Antibody substitutions at the surface of a Planctomycetota 8-oxo-dGTP diphosphatase

The target was an 8-oxo-dGTP diphosphatase from Planctomycetota: MKTHSPQVIGIAVLESGGRFLVGCRGSDGPLAGYDEFPGGKCRADESPAACAVRECGEETGLAVEAVELLLRREFAYAHATVDLHFWRCRPVDTTGDAAPENGFRWVTADELATLHFPEANAPLLELLRSL

The starting binder was an antibody Fv: VH: QVQLVQSGAEVKKPGSSVKVSCKASGGSISGFYISWVRQAPGQGLEYLGWIDAKFPGKKYNEKFKGRVTITADKSTSTAYMELSSLRSEDTAVYYCARLGIPRYKKENTDYWGQGTMVTVSS VL: DVVMTQSPLSLPVTLGQPASISCRSSQSLLDYHLDNRLYWFQQRPGQSPRRLIYKGSNRDSGVPDRFSGSGSGTDFTLKISRVEAEDVGVYYCMQNDNDDGTFGQGTKLEIK

A model of the two together, with the target as the first chain:
């Protein structure tokens, strides 16, 4: 029997020095080439904030801490509903421009506005633009 | 170039316990996320659980509730799986693995240990 | 709990002929990125398993192009366009969602 409980997703909006850390999805799958923030599905008994921190560390190699929830959004895909939690994060180590792994890069706010994010991210991008 | 090297084969009596080690070496690995999988003779693969030593977390297959303990030592890059109250049906090859579930790069491949045969007999 | 069901469980094949293995999940494996969290592994006799396909349809580096994966959601297929002697072994589908992993029962491929 299927359940329709949303998958809880933690997403790290990592900001440092007026720049945001973003990745570009690989050439595989339906969203290939799209830009995105680090993130993924929460583990059982894992808060969305802890999930955002963990996923950021796993995907980018950067140690971060969650600062505040920027936006929570449910989004419906054809086969599942997700409960997206966008957490503002900052680097734990602020001594320099640490090199992120896996093709992640720092972009300015102006650059961020020109990138191609999945539809689910649109309200976050509007929020970030208004700050 | 990443290798997972497991401890050697063991013969155990019913009711005892076994602790299998899995040492990661070579290459750059972000996180120490290790899964444990077993395979009884002539049977399929069975997932036991996982541990993440970098971002503390672990989970066990409910089938083994209370009998399996998975741990990790970050300083030695070694994971351990301990199975207690051994039964004859626990006779199997036990694998550790980093399953390499890529989101961004093809370079995230899987890595498996060589397997550790655990034989439970009276 | 997610149940993974493979068919057939035994697959004798003539060299050079195609082979097809089905995997069905009790729950959709699509994540919020629309990626399928479905993987195919090969285990040759006497060896540790190795991954062939990730995210339902993507071949790992070094996997011959005669292997292909397809499907989405709950129904997935691994195909071998022309079976070679080296393809003998057991094939497993697996789902993994960062919280739990589940293998199918396995499909034993043999040359007849």
């Amino acid at each position: 029997m299927k359940t329709h409980s949303p998958q809880v997703i933690g997403i790290a909006v990592l900001e440092s020095g007026g720049r945001f850390l973003v990745g570009c999805r690989g050439s595989d799958g339906p969203l290939a080439g799209y830009d995105e923030f680090p993130g993924g599905k929460c583990r059982a008994d894992e808060s969305p904030a802890a999930c955002a921190v963990r996923e950021c560390g796993e995907e980018t190699g950067l140690a971060v801490e969650a600062v505040e929830l920027l936006l929570r959004r449910e989004f419906a895909y054809a086969h599942a509903t997700v409960d997206l939690h966008f957490w503002r994060c900052r680097p734990v180590d602020t001594t320099g421009d640490a090199a992120p792994e896996n093709g992640f890069r720092w972009v300015t706010a102006d650059e961020l506005a020109t990138l191609h994010f999945p539809e689910a991210n649109a309200p976050l991008l509007e929020l970030l633009r208004s700050l | 170039q990443v290798q997972l090297v497991q401890s050697g084969a063991e013969v155990k009596k019913p009711g005892s316990s076994v602790k299998v080690s899995c040492k990661a070496s070579g290459g750059s690995i972000s996180g120490f996320y290790i899964s444990w999988v077993r395979q009884a003779p002539g049977q399929g693969l069975e997932y036991l659980g996982w541990i993440d030593a970098k971002f503390p977390g672990k989970k066990y297959n409910e089938k083994f509730k209370g009998r399996v303990t998975i741990t990790a030592d970050k300083s030695t890059s070694t994971a351990y799986m301990e199975l207690s109250s051994l039964r004859s049906e626990d006779t199997a090859v036990y694998y550790c693995a980093r399953l390499g579930i890529p989101r961004y790069k093809k370079e995230n491949t899987d890595y498996w240990g060589q397997g550790t045969m655990v034989t439970v007999s009276s | 709990d997610v149940v993974m069901t493979q068919s057939p469980l035994s697959l004798p094949v003539t060299l050079g002929q195609p082979a097809s293995i089905s995997c069905r999940s009790s729950q959709s494996l699509l994540d919020y990125h629309l990626d399928n969290r479905l993987y195919w592994f090969q285990q040759r006799p006497g060896q540790s398993p190795r991954r062939l396909i990730y995210k339902g349809s993507n071949r790992d580096s070094g996997v011959p192009d005669r292997f292909s994966g397809s499907g989405s959601g709950t129904d997935f297929t691994l195909k071998i366009s022309r079976v070679e002697a080296e393809d003998v072994g057991v094939y497993y589908c697996m789902q993994n969602d960062n919280d739990d992993g589940t293998f199918g029962q396995g499909t034993k491929l043999e040359i007849k």

The site combined charged and nonpolar surfaces. The heavy-chain loop CDR-H2 lay against target R43 and the helix carrying R54 and E58, while CDR-H3 reached target R25, E36 and E59. The light-chain loop CDR-L1 covered a largely nonpolar patch formed by target I9, Y77 and L84, along with P30 and H79 in the target's loops.

Residues are numbered sequentially along each chain. All structures and binding effects described here were predicted by computation, and none should be taken as an experimental result. Each candidate was made from and compared with the running best, initially the starting Fv.

The first candidate combined heavy-chain R103H with light-chain Y32E and ranked far lower. The arginine had formed salt bridges with target E36 and E59, and the tyrosine had rested against target I9 and L84. The variant could not be placed reliably on the target. Removing a positive charge near two acids and adding a negative one near nonpolar residues could both have hurt, but their effects were not separated.

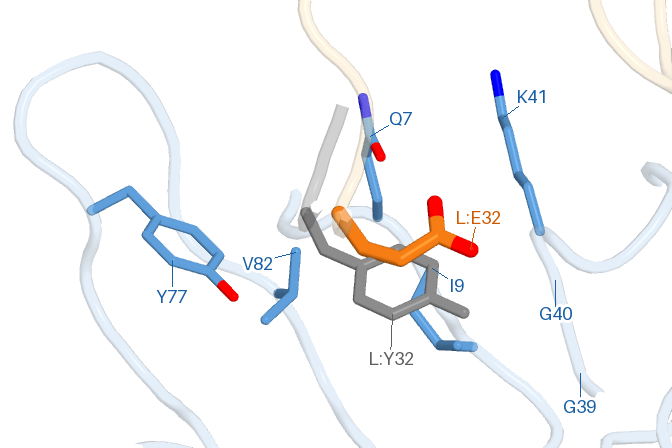
Light-chain Y32E is shown near target I9, Y77 and V82, with the old side chain gray, the new one orange and target residues blue. The close-ups each come from a single predicted structure, whose polar contacts are dashed; the description keeps to bonds found in a majority of the models.

Heavy-chain S30T and P102N together increased predicted affinity, and both entered the running best. Position 30 made no lasting contact with either side chain. Position 102 had made none as proline, but as asparagine it hydrogen-bonded to the backbone of target E58 and E59. An amide can donate hydrogen bonds that proline cannot, which may explain the gain, although neither substitution was tested alone. A few contacts disappeared, including the salt bridge from heavy-chain R103 to target E36.

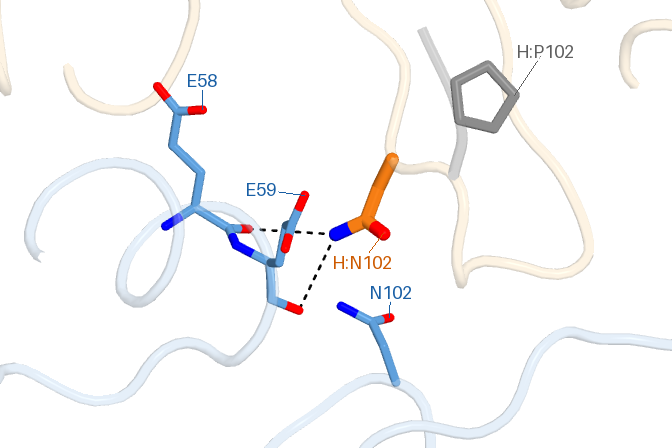
Heavy-chain P102N is shown with target E58, E59 and N102.

A candidate carrying light-chain Y32V and D97W was predicted to bind much worse. Valine still touched target I9, Y77 and V82 but no longer reached L84, and its backbone hydrogen bond moved from target Y77 to Q7. Tryptophan gave up the aspartate's salt bridge with target K41 for a backbone hydrogen bond to it and packing against target Q7 and K41. Reduced nonpolar coverage, the lost charge pair or both may have been responsible.

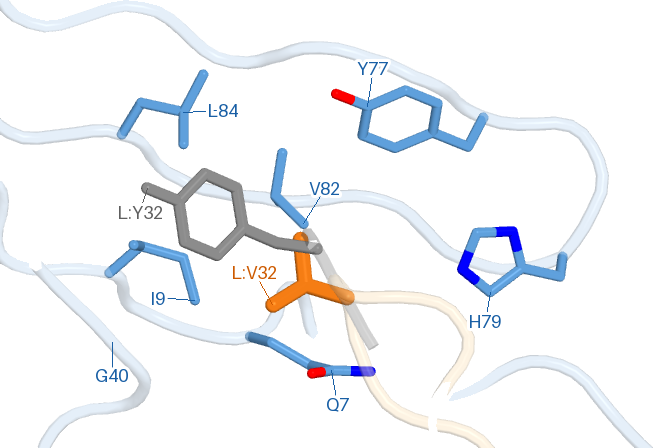
Light-chain Y32V is shown among target Q7, I9, Y77, V82 and L84.

Heavy-chain R103H on its own ranked lower. In the running best, the arginine had only grazed target E59. Histidine instead lay against target R25 and hydrogen-bonded to it. Light-chain H33 gained packing but lost its backbone hydrogen bond to that residue, and heavy-chain N102 lost its bond to target E59. The cost may therefore have come from disturbing the neighbors.

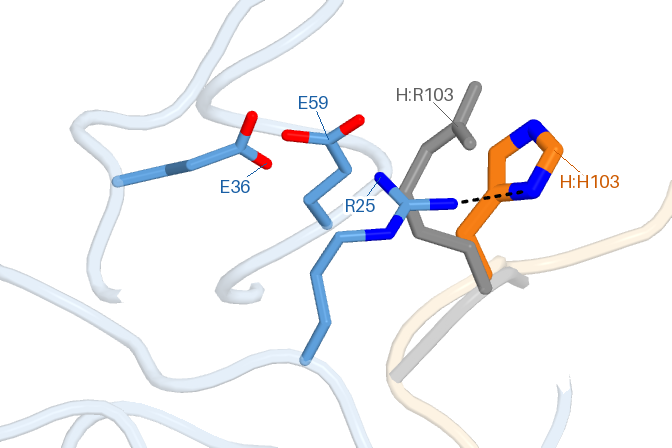
Heavy-chain R103H is shown with target R25, E36 and E59.

Light-chain N98G was predicted to be strongly deleterious. The asparagine had made only marginal contact with target K41, too little to explain the result, and the variant had no dependable binding geometry. Glycine's greater backbone freedom may have loosened CDR-L3.

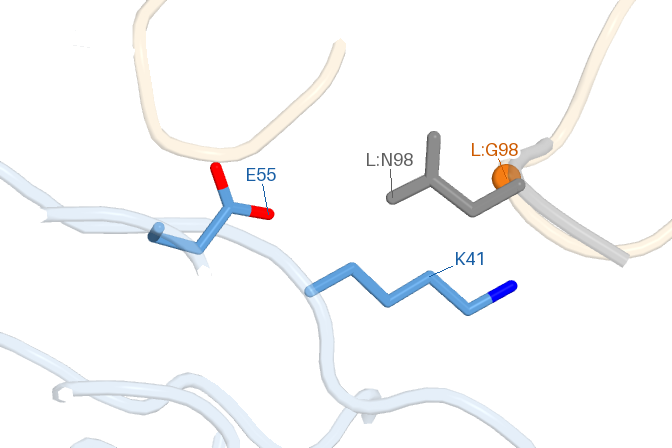
Light-chain N98G is overlaid on the earlier design's pose, near target K41 and E55.

With light-chain D31S, predicted affinity decreased. The aspartate had no persistent target contact, whereas serine brushed target H79, and heavy-chain R103 regained bonds to target E36 and G39. These contacts did not explain the decline.

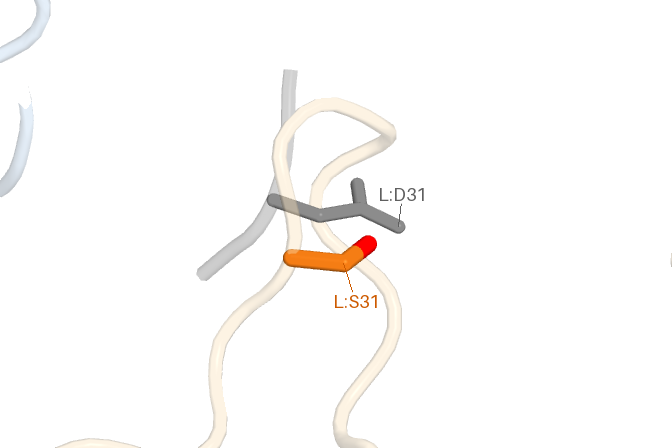
Light-chain D31S is shown with no target residue close enough to draw.

Pairing light-chain S28D with L34P gave a candidate that ranked far lower. The serine had scarcely met target H79, while the leucine had packed against target L31 and Y77. No trustworthy model of the new complex emerged. Proline could have removed that packing or bent CDR-L1, but the added charge at position 28 could also have contributed.

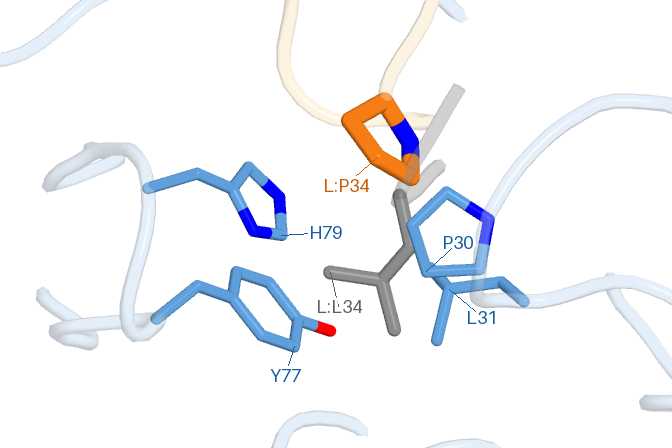
Light-chain L34P is shown beside target P30, L31, Y77 and H79.

Heavy-chain D52Y and K105H together sharply decreased predicted affinity. The aspartate had formed a salt bridge with target R43, while the lysine had only skimmed target N102. The variant's placement was uncertain. Exchanging a compact acid for a bulky neutral ring beside an arginine was a plausible cause, though it was not isolated.

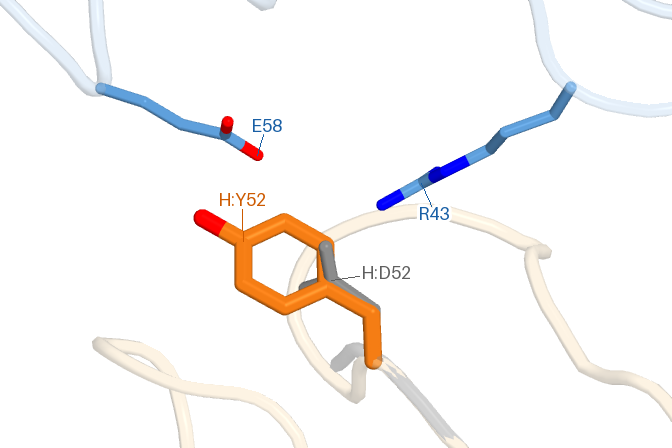
Heavy-chain D52Y is overlaid on the earlier design's pose, beside target R43 and E58.

The candidate with heavy-chain P56L and light-chain D35L was predicted to bind far worse. The proline had lightly touched target R43, and the aspartate had paired with target R25. New contacts could not be assigned with confidence. Leucine cannot form a salt bridge, and replacing the proline may also have relaxed CDR-H2, so either substitution could have mattered.

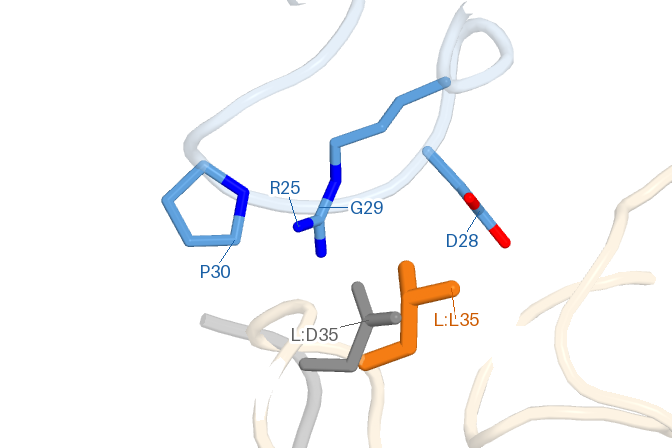
Light-chain D35L is shown with target R25, D28, G29 and P30.

Heavy-chain Y33P was predicted to be beneficial and joined S30T and P102N in the running best. The tyrosine had packed against target R43 and hydrogen-bonded to it, whereas proline hardly reached it. The contacts thus offered no explanation for the gain. Proline might have favored a useful shape of CDR-H1, but that remained conjecture.

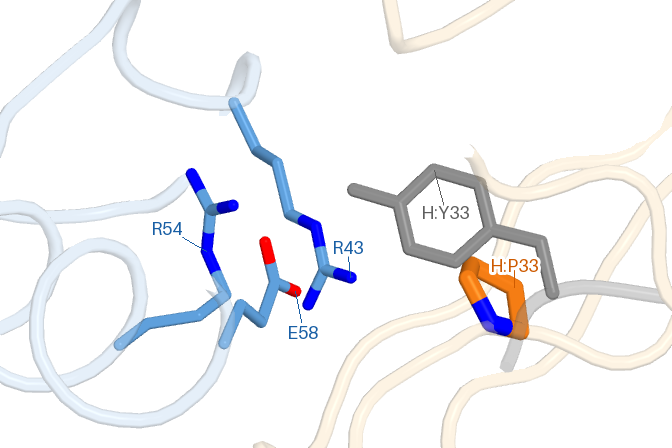
Heavy-chain Y33P is shown near target R43, R54 and E58.

Light-chain H33Y was predicted to be roughly neutral, so the running best kept histidine. Tyrosine preserved the hydrogen bonds to target R25 and G39, added one to the backbone of target G40, and packed against target I9, R25, E36 and G40. The site apparently had room for the larger ring, but more contacts did not bring a higher rank.

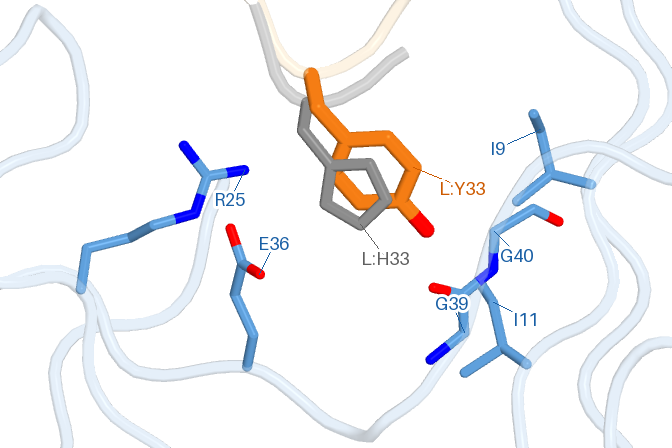
Light-chain H33Y is shown among target I9, R25, E36, G39 and G40.

Heavy-chain F55D ranked far lower. Phenylalanine had lain across target R54 and E58 and made a backbone hydrogen bond to target R43. Aspartate kept only the packing with R54 and brought a negative charge close to E58, while heavy-chain N102 lost its bond to target E59. Both reduced packing and repulsion may have contributed.

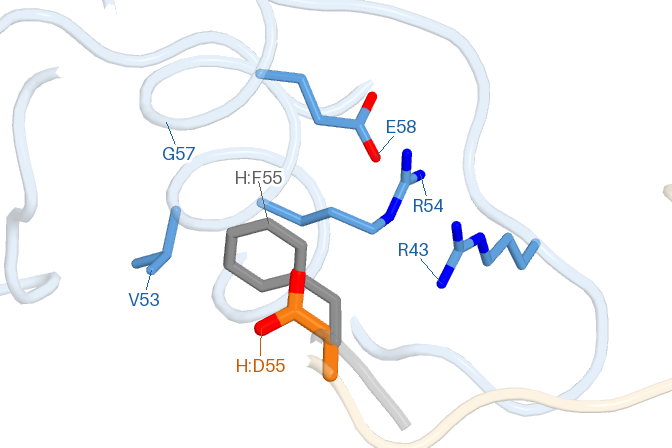
Heavy-chain F55D is shown with target R43, R54 and E58.

At the same position, heavy-chain F55L greatly decreased predicted affinity. Leucine touched target R54 but lost the packing with E58 and the bond to R43, and light-chain hydrogen bonds to target G39 and K41 also disappeared. Since leucine is uncharged, repulsion could not account for both results. The likelier common cause was loss of the broad, flat ring against the helix.

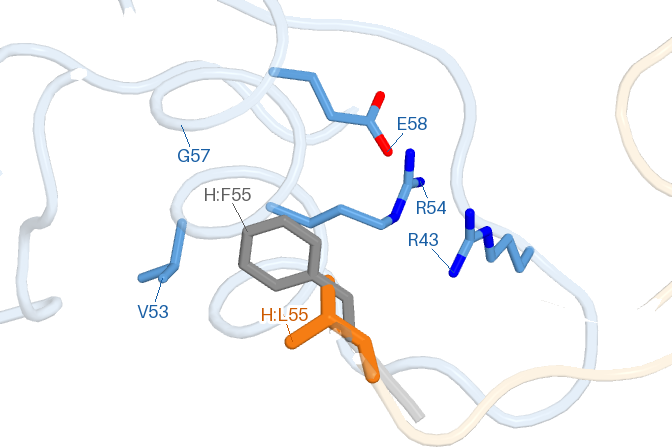
Heavy-chain F55L is shown with target R43, R54, G57 and E58.

Heavy-chain Y104G was predicted to be highly deleterious. Tyrosine had hydrogen-bonded to target E36 and nestled against target E59 and F104, while glycine held no stable contact. Although the light chain gained some packing, heavy-chain F55 and N102 lost their hydrogen bonds to the target, suggesting that the disturbance spread across the heavy-chain interface.

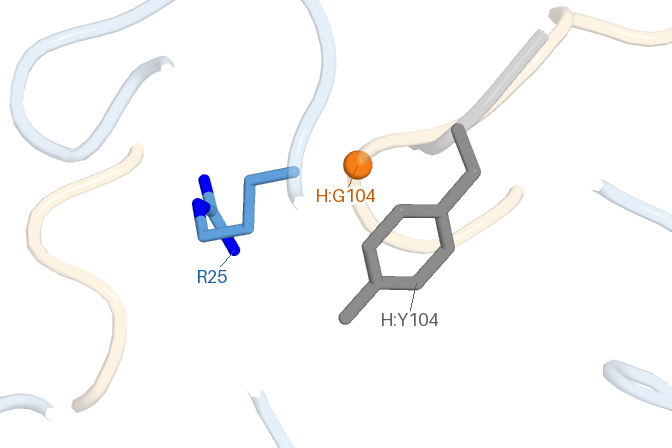
Heavy-chain Y104G is shown near target R25, with the old binder overlaid on the new pose.

The heavy-chain Y104R candidate ranked lower. Arginine formed a salt bridge with target E36, hydrogen-bonded to the backbone of target C24, and packed against target E36, N102 and F104. However, the tyrosine's contact with target E59 was gone, as was the bond from heavy-chain N102 to that residue. A complementary charge apparently did not make up for the ring's fit.

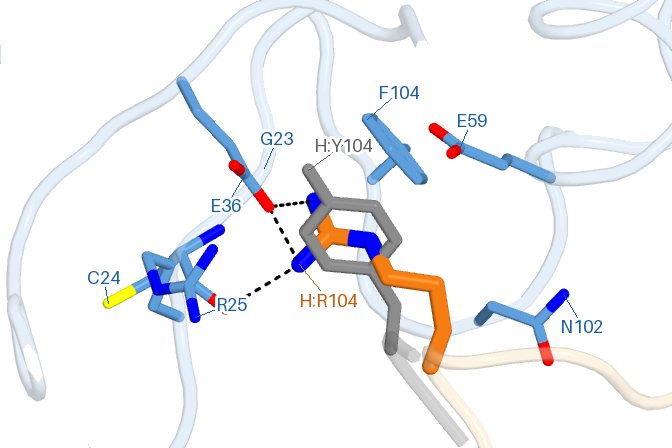
Heavy-chain Y104R is shown among target C24, E36, E59, N102 and F104.

Light-chain L34G was predicted to bind worse. Leucine had sat against target P30 and L31, whereas glycine made only glancing contact with target R25, P30 and H79. The lost nonpolar packing probably outweighed the new backbone hydrogen bonds from light-chain Y32 to target Q7 and H79.

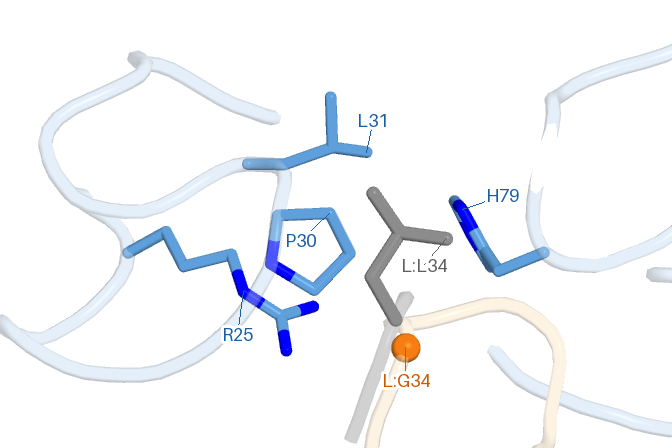
Light-chain L34G is shown beside target R25, P30, L31 and H79.

With heavy-chain Y104A, predicted affinity decreased. Alanine touched target N102 in place of tyrosine's partners, target E36, E59 and F104. As with glycine and arginine, heavy-chain N102 lost its bond to target E59, suggesting that the tyrosine helped position CDR-H3. Alanine cost less than glycine, perhaps because it retained some packing and backbone restraint.

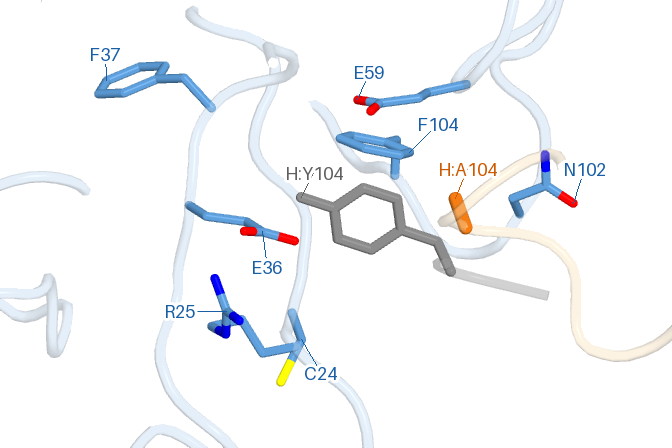
Heavy-chain Y104A is shown with target E36, E59, N102 and F104.

The best design overall carried heavy-chain S30T, Y33P and P102N, with an unchanged light chain. It ranked far higher than the start, and its interface was predicted with moderate confidence.

Its sequence was: VH: QVQLVQSGAEVKKPGSSVKVSCKASGGSITGFPISWVRQAPGQGLEYLGWIDAKFPGKKYNEKFKGRVTITADKSTSTAYMELSSLRSEDTAVYYCARLGINRYKKENTDYWGQGTMVTVSS VL: DVVMTQSPLSLPVTLGQPASISCRSSQSLLDYHLDNRLYWFQQRPGQSPRRLIYKGSNRDSGVPDRFSGSGSGTDFTLKISRVEAEDVGVYYCMQNDNDDGTFGQGTKLEIK

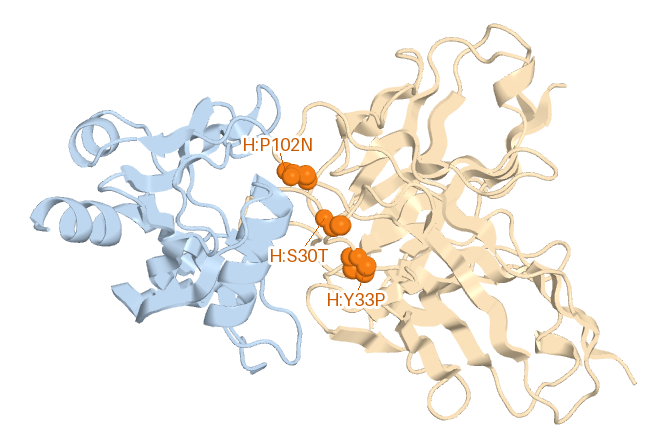
The final complex is shown with the target pale blue, the binder pale orange and the side chains that differ from the start as orange spheres.

Against this target, the predictions most clearly favored two heavy-chain aromatic residues: F55 against target R54 and E58, and Y104 among target E36, E59 and F104. They also favored arginine over histidine at heavy-chain 103, near target E59, and a nonpolar side chain such as leucine at light-chain 34, against target P30 and L31. Paired substitutions gave less direct support to a hydrogen-bonding amide at heavy-chain 102, a large ring at light-chain 32 over the nonpolar patch, and acids at heavy-chain 52 and light-chain 35 facing target R43 and R25, respectively.

Light-chain 33 accepted histidine or tyrosine, and proline ranked above tyrosine at heavy-chain 33. The predictions disfavored replacing the rings at heavy-chain 55 and 104 with smaller or charged side chains, and introducing glycine at any loop position where it was tried. They also favored keeping light-chain D31 and N98, whose replacement was costly even though they had made little or no contact when tested.